# Fitting a nanobody to a streptococcal DUF6054 protein

This site posed a mixed chemical problem: a strand rich in aromatic and aliphatic residues lay beside a helix carrying both positive and negative charges. A binder had to cover the greasy surface without leaving polar groups buried and unpaired.

The target was a DUF6054 family protein from Streptococcus. All structures and binding effects here are a prediction model's plausible guesses, and none was measured.

Target: MDLRAKQLIGNFSATLEEVTALLKEQLEGKLIFESWRTTTDTKVVLLIFEYYYIVSGGAVFSNSESSSLTIMLTQNPDYQTADLVGSGHGGRMFSEIGQNWSHVLDAEKILYRNGFSNYR

Starting nanobody: QVQLQESGGGLVQAGGSLRLSCAASGSVSNFRRSGWYRQAPGKQRELLASITNDGDANYADSVKDRFTISRDNAKNTVYLQINSLKPEDTAVYYCNSKPLLSGDVFLLYWGQGTQVTVSS

Structure prediction before any mutation:
Amino acid sequence: MDLRAKQLIGNFSATLEEVTALLKEQLEGKLIFESWRTTTDTKVVLLIFEYYYIVSGGAVFSNSESSSLTIMLTQNPDYQTADLVGSGHGGRMFSEIGQNWSHVLDAEKILYRNGFSNYR
Amino acid sequence: QVQLQESGGGLVQAGGSLRLSCAASGSVSNFRRSGWYRQAPGKQRELLASITNDGDANYADSVKDRFTISRDNAKNTVYLQINSLKPEDTAVYYCNSKPLLSGDVFLLYWGQGTQVTVSS
């Protein structure tokens, strides 16, 4: 199981706009991209949050790394979905693995409170 | 400046248990999230578990039935209870902690590691 990627399905209890506002309010990352696409029956929003870390300890007292959380919300009359992917740049020893997992967990918790659940 | 120090490692027989500790010292006493990792020689560092400041714990599938993460906020200490140890658990165990936010920059601190060796 890749802990840094999740697919969720929603029950329409909140709109994509409401969910987006909650994610922007509650997530700690800096929103660096927000794009909406709307057709007659389908709405999609792509959100990208950036997290900038100063990393120290071990044999390294200071290093900087960045990571991102990408969220795609999709809705048409038949379904509502969320795709969450945490990714980032960094060396293997101080890579962002645990941080990307935590970013996905934070977003997943917000979505669970707003009508989403695990796709499978 | 924050420093993390792991302790509690050592030599243990297969089937045994250890309790690892990650004690924080320095100018920052509150952590938003802490994690435990391990690294065997020649292998990549592996995320095992994380815990938030309010006690929300999450585990990698490989260890979720044997390992328990916990925290004592009064002591600024995070624990990893490791049970039913196997020789494959032999590694250096590391903790990290993310303190409370300061502006747009996140701080991430790593400990120096503690060796766990499981004999067959």

Numbering is sequential along each chain, not an antibody scheme. Residues belong to the nanobody unless marked as the target's, and "the parent" means the best design so far.

## Round 1: Ser50 to Asn, Leu107 to Phe

Swapping Ser50 to Asn and Leu107 to Phe was expected to enhance affinity, and both were kept. In CDR3, Phe107 rested on target Ile54 as leucine had, while Asn50 in CDR2 grazed target Trp101 and Leu105. Salt bridges also appeared from Arg32 to target Asp106 and from Asp54 to target Lys109. Either swap could have been responsible.

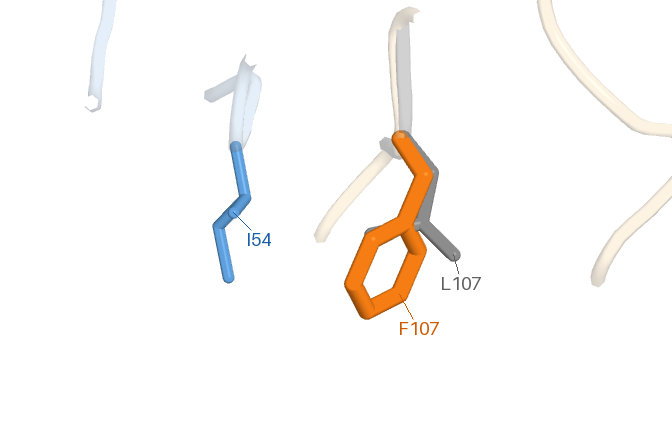
Leu107 to Phe beside target Ile54, with the old side chain gray, the new one orange and the target blue. Dashes in these pictures mark polar contacts in a single prediction; the text follows the consensus of the predictions, so the two can differ.

## Round 2: Phe106 to Tyr, Phe107 to Trp

With Phe106 to Tyr and Phe107 to Trp, predicted binding was reduced. Tyr106 gained a hydrogen bond to the backbone of target Glu28 but lost its backbone pairing with target Tyr52, while Trp107 reached target Ser56. The larger rings may have disturbed CDR3's alignment along the target strand.

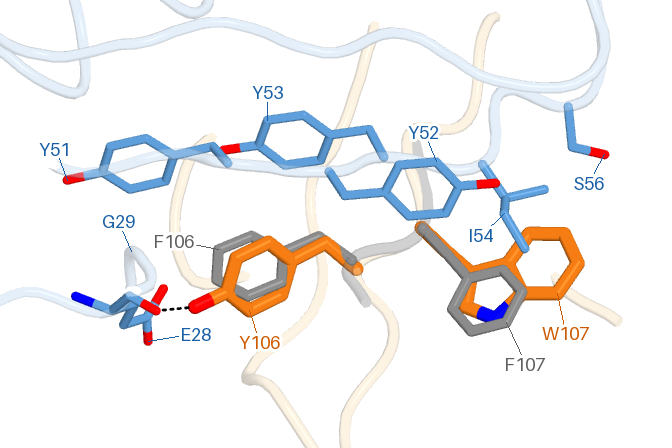
Phe106 to Tyr and Phe107 to Trp, near target Glu28, Tyr52, Ile54 and Ser56.

## Round 3: Asp54 to Met

Asp54 to Met in CDR2 was predicted to destabilize the complex severely. The aspartate had formed a salt bridge with target Lys109, which methionine cannot do. The variant could not be placed reliably, so that explanation remained tentative.

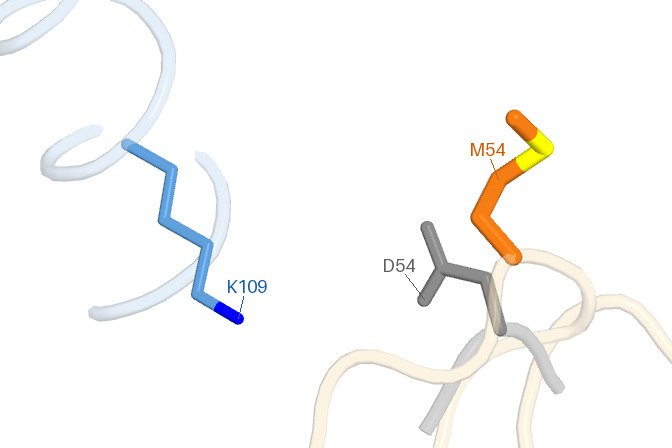
Asp54 to Met beside target Lys109.

## Round 4: Pro99 to Lys

Pro99 to Lys was predicted to be helpful and joined the parent. Neither residue touched the target consistently. Elsewhere, Asp104 settled against target Lys30, while contacts with target Met93 and Tyr51 faded. Removing proline may have let CDR3 rearrange, but the contacts gave no direct explanation.

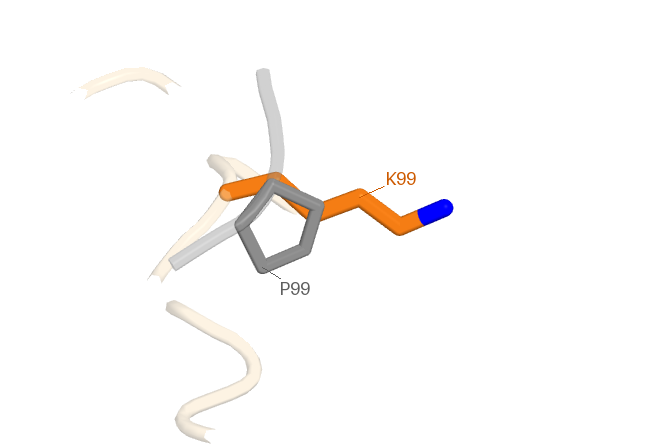
Pro99 to Lys, with no target residue near enough to show.

## Round 5: Arg32 to Tyr, Leu108 to Phe

Combining Arg32 to Tyr with Leu108 to Phe was expected to give a much weaker binder. Arg32 in CDR1 had paired with target Glu28, and Leu108 in CDR3 had nestled against target Val55 and Gln99. No trustworthy arrangement emerged, leaving lost charge and crowding as possible causes.

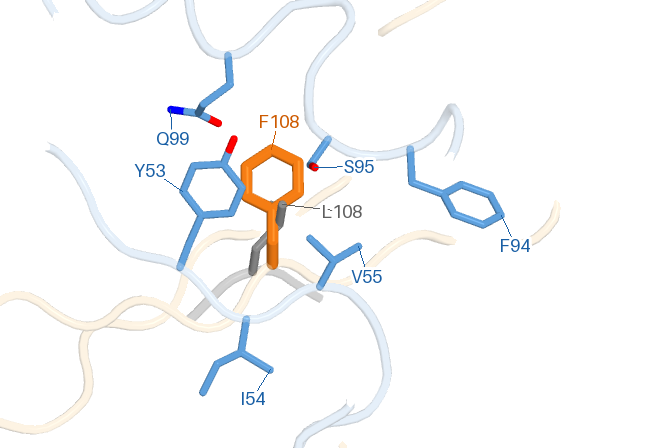
Leu108 to Phe among target Tyr53, Val55, Phe94 and Gln99.

## Round 6: Asn58 to Thr

Asn58 to Thr in CDR2 was predicted to be very harmful. Threonine still lay against target Trp101 and Leu105, although Arg33 lost touch with that leucine. So small a contact change did not explain the size of the penalty.

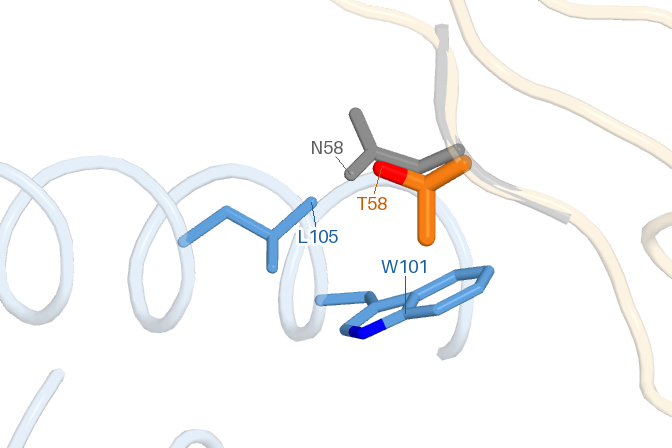
Asn58 to Thr against target Trp101 and Leu105.

## Round 7: Leu108 to Arg, Tyr109 to Leu

Predicted binding was sharply reduced by Leu108 to Arg with Tyr109 to Leu. Arg108 kept the backbone bonds to target Ile54 and Ser56 but traded target Val55 for Tyr53, and Leu109 leaned on target Ser56. Lys98 also lost its hydrogen bond to target Ser102. Charge may have suited the greasy spot at 108 poorly.

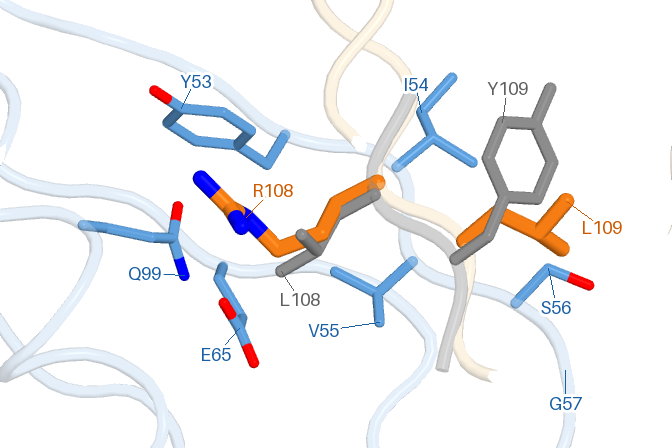
Leu108 to Arg and Tyr109 to Leu, near target Tyr53, Val55, Ser56 and Gln99.

## Round 8: Asp104 to Asn

Asp104 to Asn in CDR3 was predicted to stabilize the complex and was carried forward. Asparagine preserved the old contacts, adding packing against target Tyr52 and a hydrogen bond to the backbone of target Glu50. Unlike a carboxylate, an amide can donate to a backbone carbonyl, which probably explained the gain.

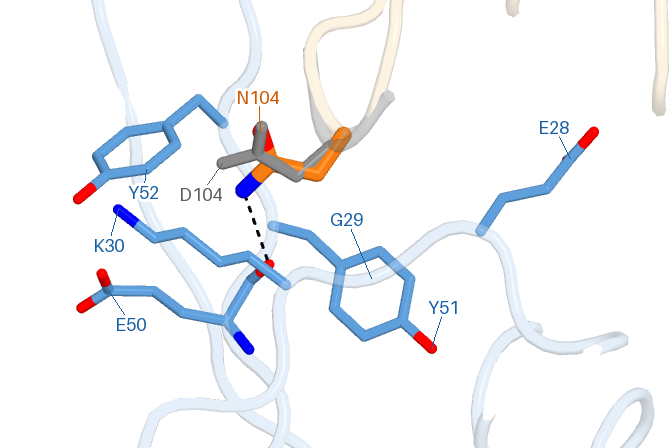
Asp104 to Asn among target Gly29, Lys30, Glu50 and Tyr52.

## Round 9: Arg32 to Pro

Arg32 to Pro was expected to reduce affinity greatly. The salt bridge to target Glu28 vanished, and neighbouring Arg33 stopped touching target Ser102. Besides removing the charge, proline may have distorted CDR1.

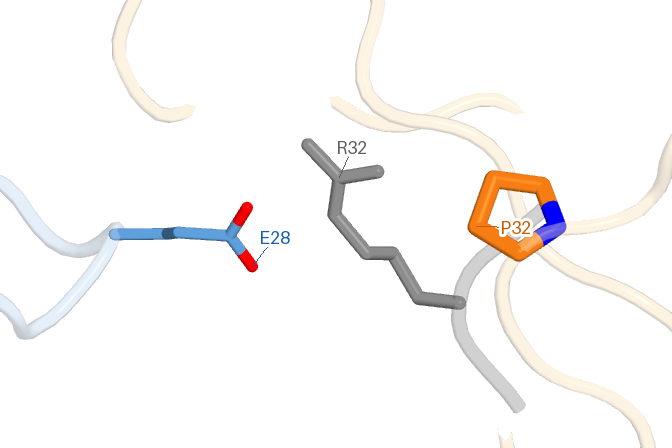
Arg32 to Pro beside target Glu28.

## Round 10: Arg33 to Thr, Leu108 to His

Together, Arg33 to Thr and Leu108 to His were predicted to be strongly harmful. Thr33 only brushed target Ser102, giving up arginine's salt bridge to target Asp106 and its contact with target Leu105. His108 kept leucine's contacts and added a hydrogen bond to target Gln99. The lost bridge was a plausible cause, but the swaps were not separated.

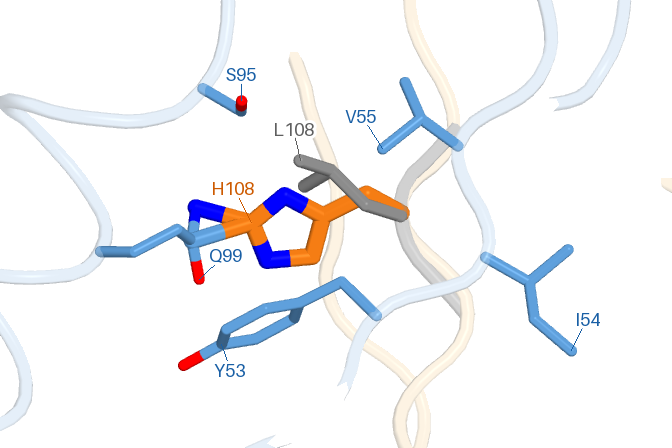
Leu108 to His near target Tyr53, Val55 and Gln99.

## Round 11: Asn58 to Leu

The Asn58 to Leu variant was expected to be a weaker binder. Leucine stayed on target Trp101 but exchanged target Leu105 for Leu3. Since threonine had also fared badly, asparagine's shape and polarity probably mattered more here than added hydrophobic surface.

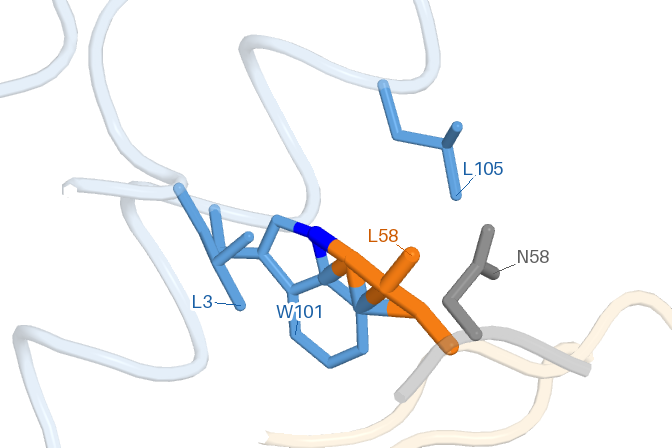
Asn58 to Leu among target Leu3, Trp101 and Leu105.

## Round 12: Tyr59 to Gly, Phe106 to Ile

Tyr59 to Gly plus Phe106 to Ile was predicted to destabilize the complex. Position 59 in CDR2 only skimmed target Trp101 either way, but Asn50 lost its hold on that ring. Ile106 kept its backbone pairing while shifting from target Glu28 to Tyr51. A looser CDR2 or the missing phenyl ring could have contributed.

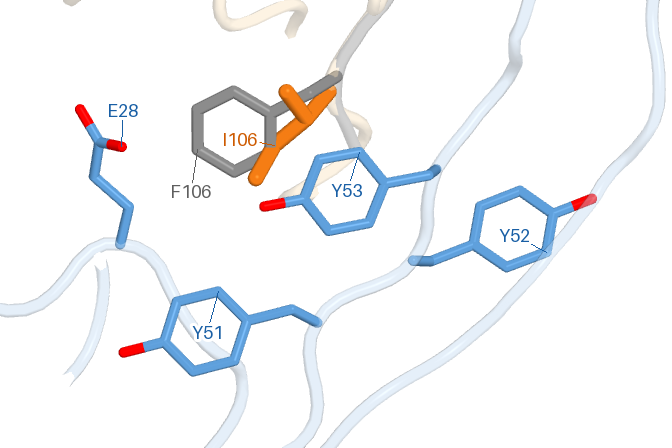
Phe106 to Ile near target Glu28, Tyr51, Tyr52 and Tyr53.

## Round 13: Lys98 to Tyr, Asn104 to Gly

Predicted binding was reduced after Lys98 to Tyr and Asn104 to Gly, both in CDR3. Tyr98 touched target Tyr53 and Gln99 but lacked lysine's hydrogen bonds to target Tyr53 and Ser102. Gly104 made only backbone bonds, to target Glu28 and Tyr52, losing the link to target Glu50. Either polar loss may have counted.

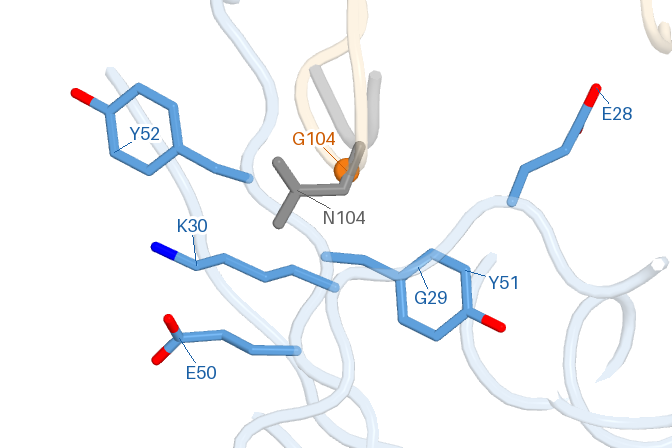
Asn104 to Gly near target Glu28, Lys30, Glu50 and Tyr52.

## Round 14: Arg33 to Lys, Phe107 to Leu

Arg33 to Lys with Phe107 to Leu was expected to reduce affinity substantially. Lys33 retained the salt bridge to target Asp106 but no longer lay across target Ser102 and Leu105, while Leu107 still met target Ile54. Charge alone may not have sufficed at 33, although the reversal at 107 clouded that inference.

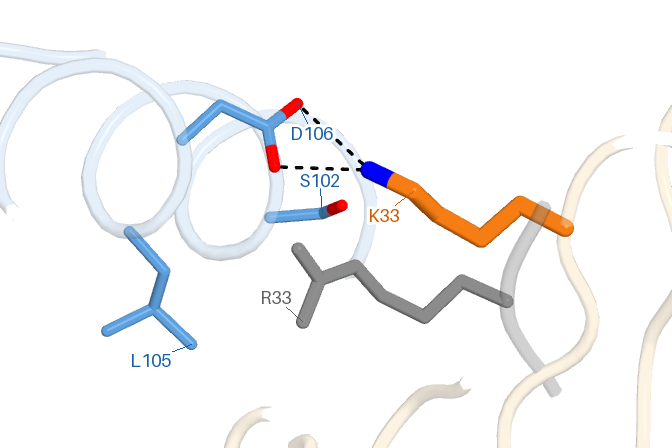
Arg33 to Lys beside target Ser102, Leu105 and Asp106.

## Round 15: Lys98 to Gln

Lys98 to Gln was predicted to be harmful. Glutamine hydrogen-bonded to target Gln99 instead of target Tyr53 and Ser102. This lone swap suggested that lysine was useful for linking the target's strand and helix.

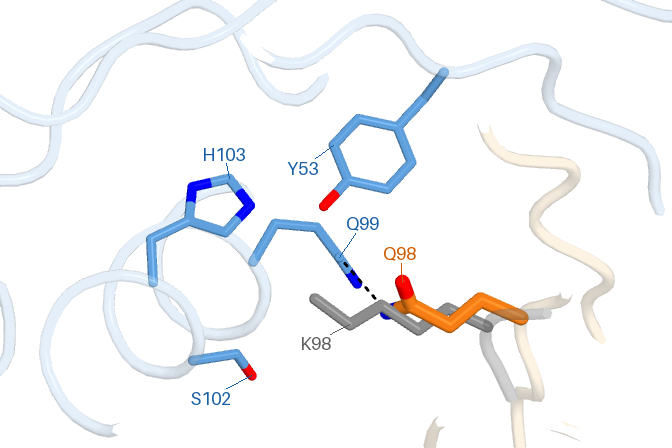
Lys98 to Gln among target Tyr53, Gln99, Ser102 and His103.

## Round 16: Phe106 to Leu, Phe107 to Leu

A weaker binder was expected from Phe106 to Leu and Phe107 to Leu. Backbone pairing survived and Leu107 stayed on target Ile54, but Leu106 moved from target Glu28 to Tyr51, and Asn50 slipped off target Trp101. Flat rings may have covered the strand better.

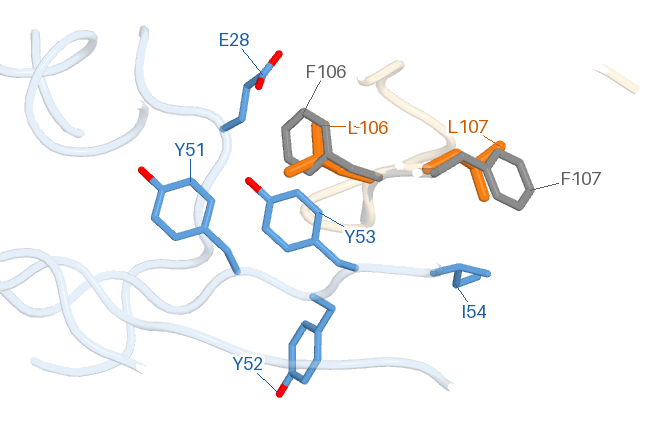
Phe106 to Leu and Phe107 to Leu, near target Glu28, Tyr51, Tyr53 and Ile54.

## Round 17: Arg32 to Lys

Arg32 to Lys left predicted binding essentially unchanged, so the parent stayed. Lysine maintained the salt bridge to target Glu28 and added another to target Asp106 without clear benefit. Either positive side chain appeared adequate.

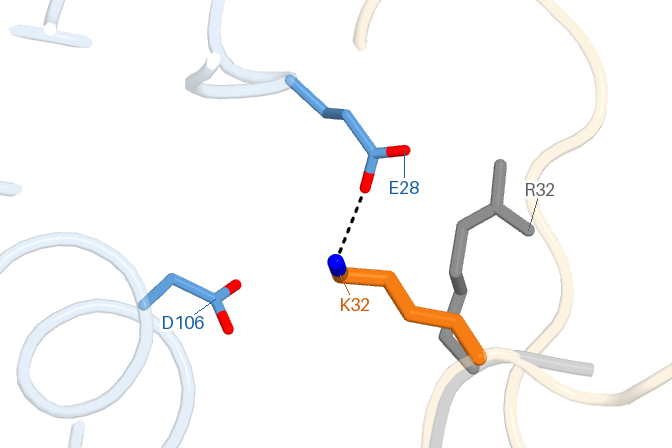
Arg32 to Lys with target Glu28 and Asp106.

## What this target wants from a binder

The best design came from round 8 and carried Ser50 to Asn, Pro99 to Lys, Asp104 to Asn and Leu107 to Phe. Its interface was confidently modelled, and its predicted binding was greatly improved over the start.

Final nanobody: QVQLQESGGGLVQAGGSLRLSCAASGSVSNFRRSGWYRQAPGKQRELLANITNDGDANYADSVKDRFTISRDNAKNTVYLQINSLKPEDTAVYYCNSKKLLSGNVFFLYWGQGTQVTVSS

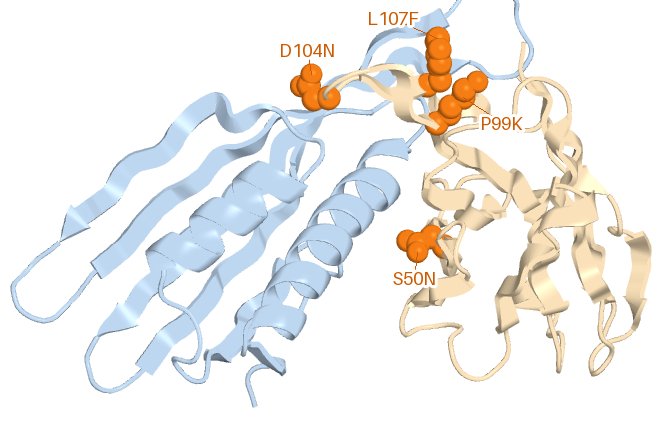
The final complex, with the target pale blue, the nanobody pale orange and the changed side chains as orange spheres.

Along the strand, the predictions favored backbone pairing of Asn104, Phe106, Leu108 and framework Trp110 with target Tyr52, Ile54 and Ser56. Position 104 did best with an amide that reached the backbone of target Glu50. Phenylalanines at 106 and 107 and leucine at 108 also looked preferable, though these positions were only changed in paired swaps.

Around the strand, the predictions favored a positive charge at 32 for target Glu28, and lysine at 98 for target Tyr53 and Ser102. On the helix, they favored asparagine at 58 against target Trp101 and Leu105 and, less certainly, arginine at 33 for target Asp106. Leu47 and Asn50 helped cover target Trp101. Aspartate beat methionine at 54, although its salt bridge was absent from the final model, and lysine beat proline at 99 without steady contact.

The modelled results argued against removing those charges or replacing the amides with greasier or smaller side chains. They also warned against trusting new contacts alone, since several variants gained some and were still predicted to bind more weakly.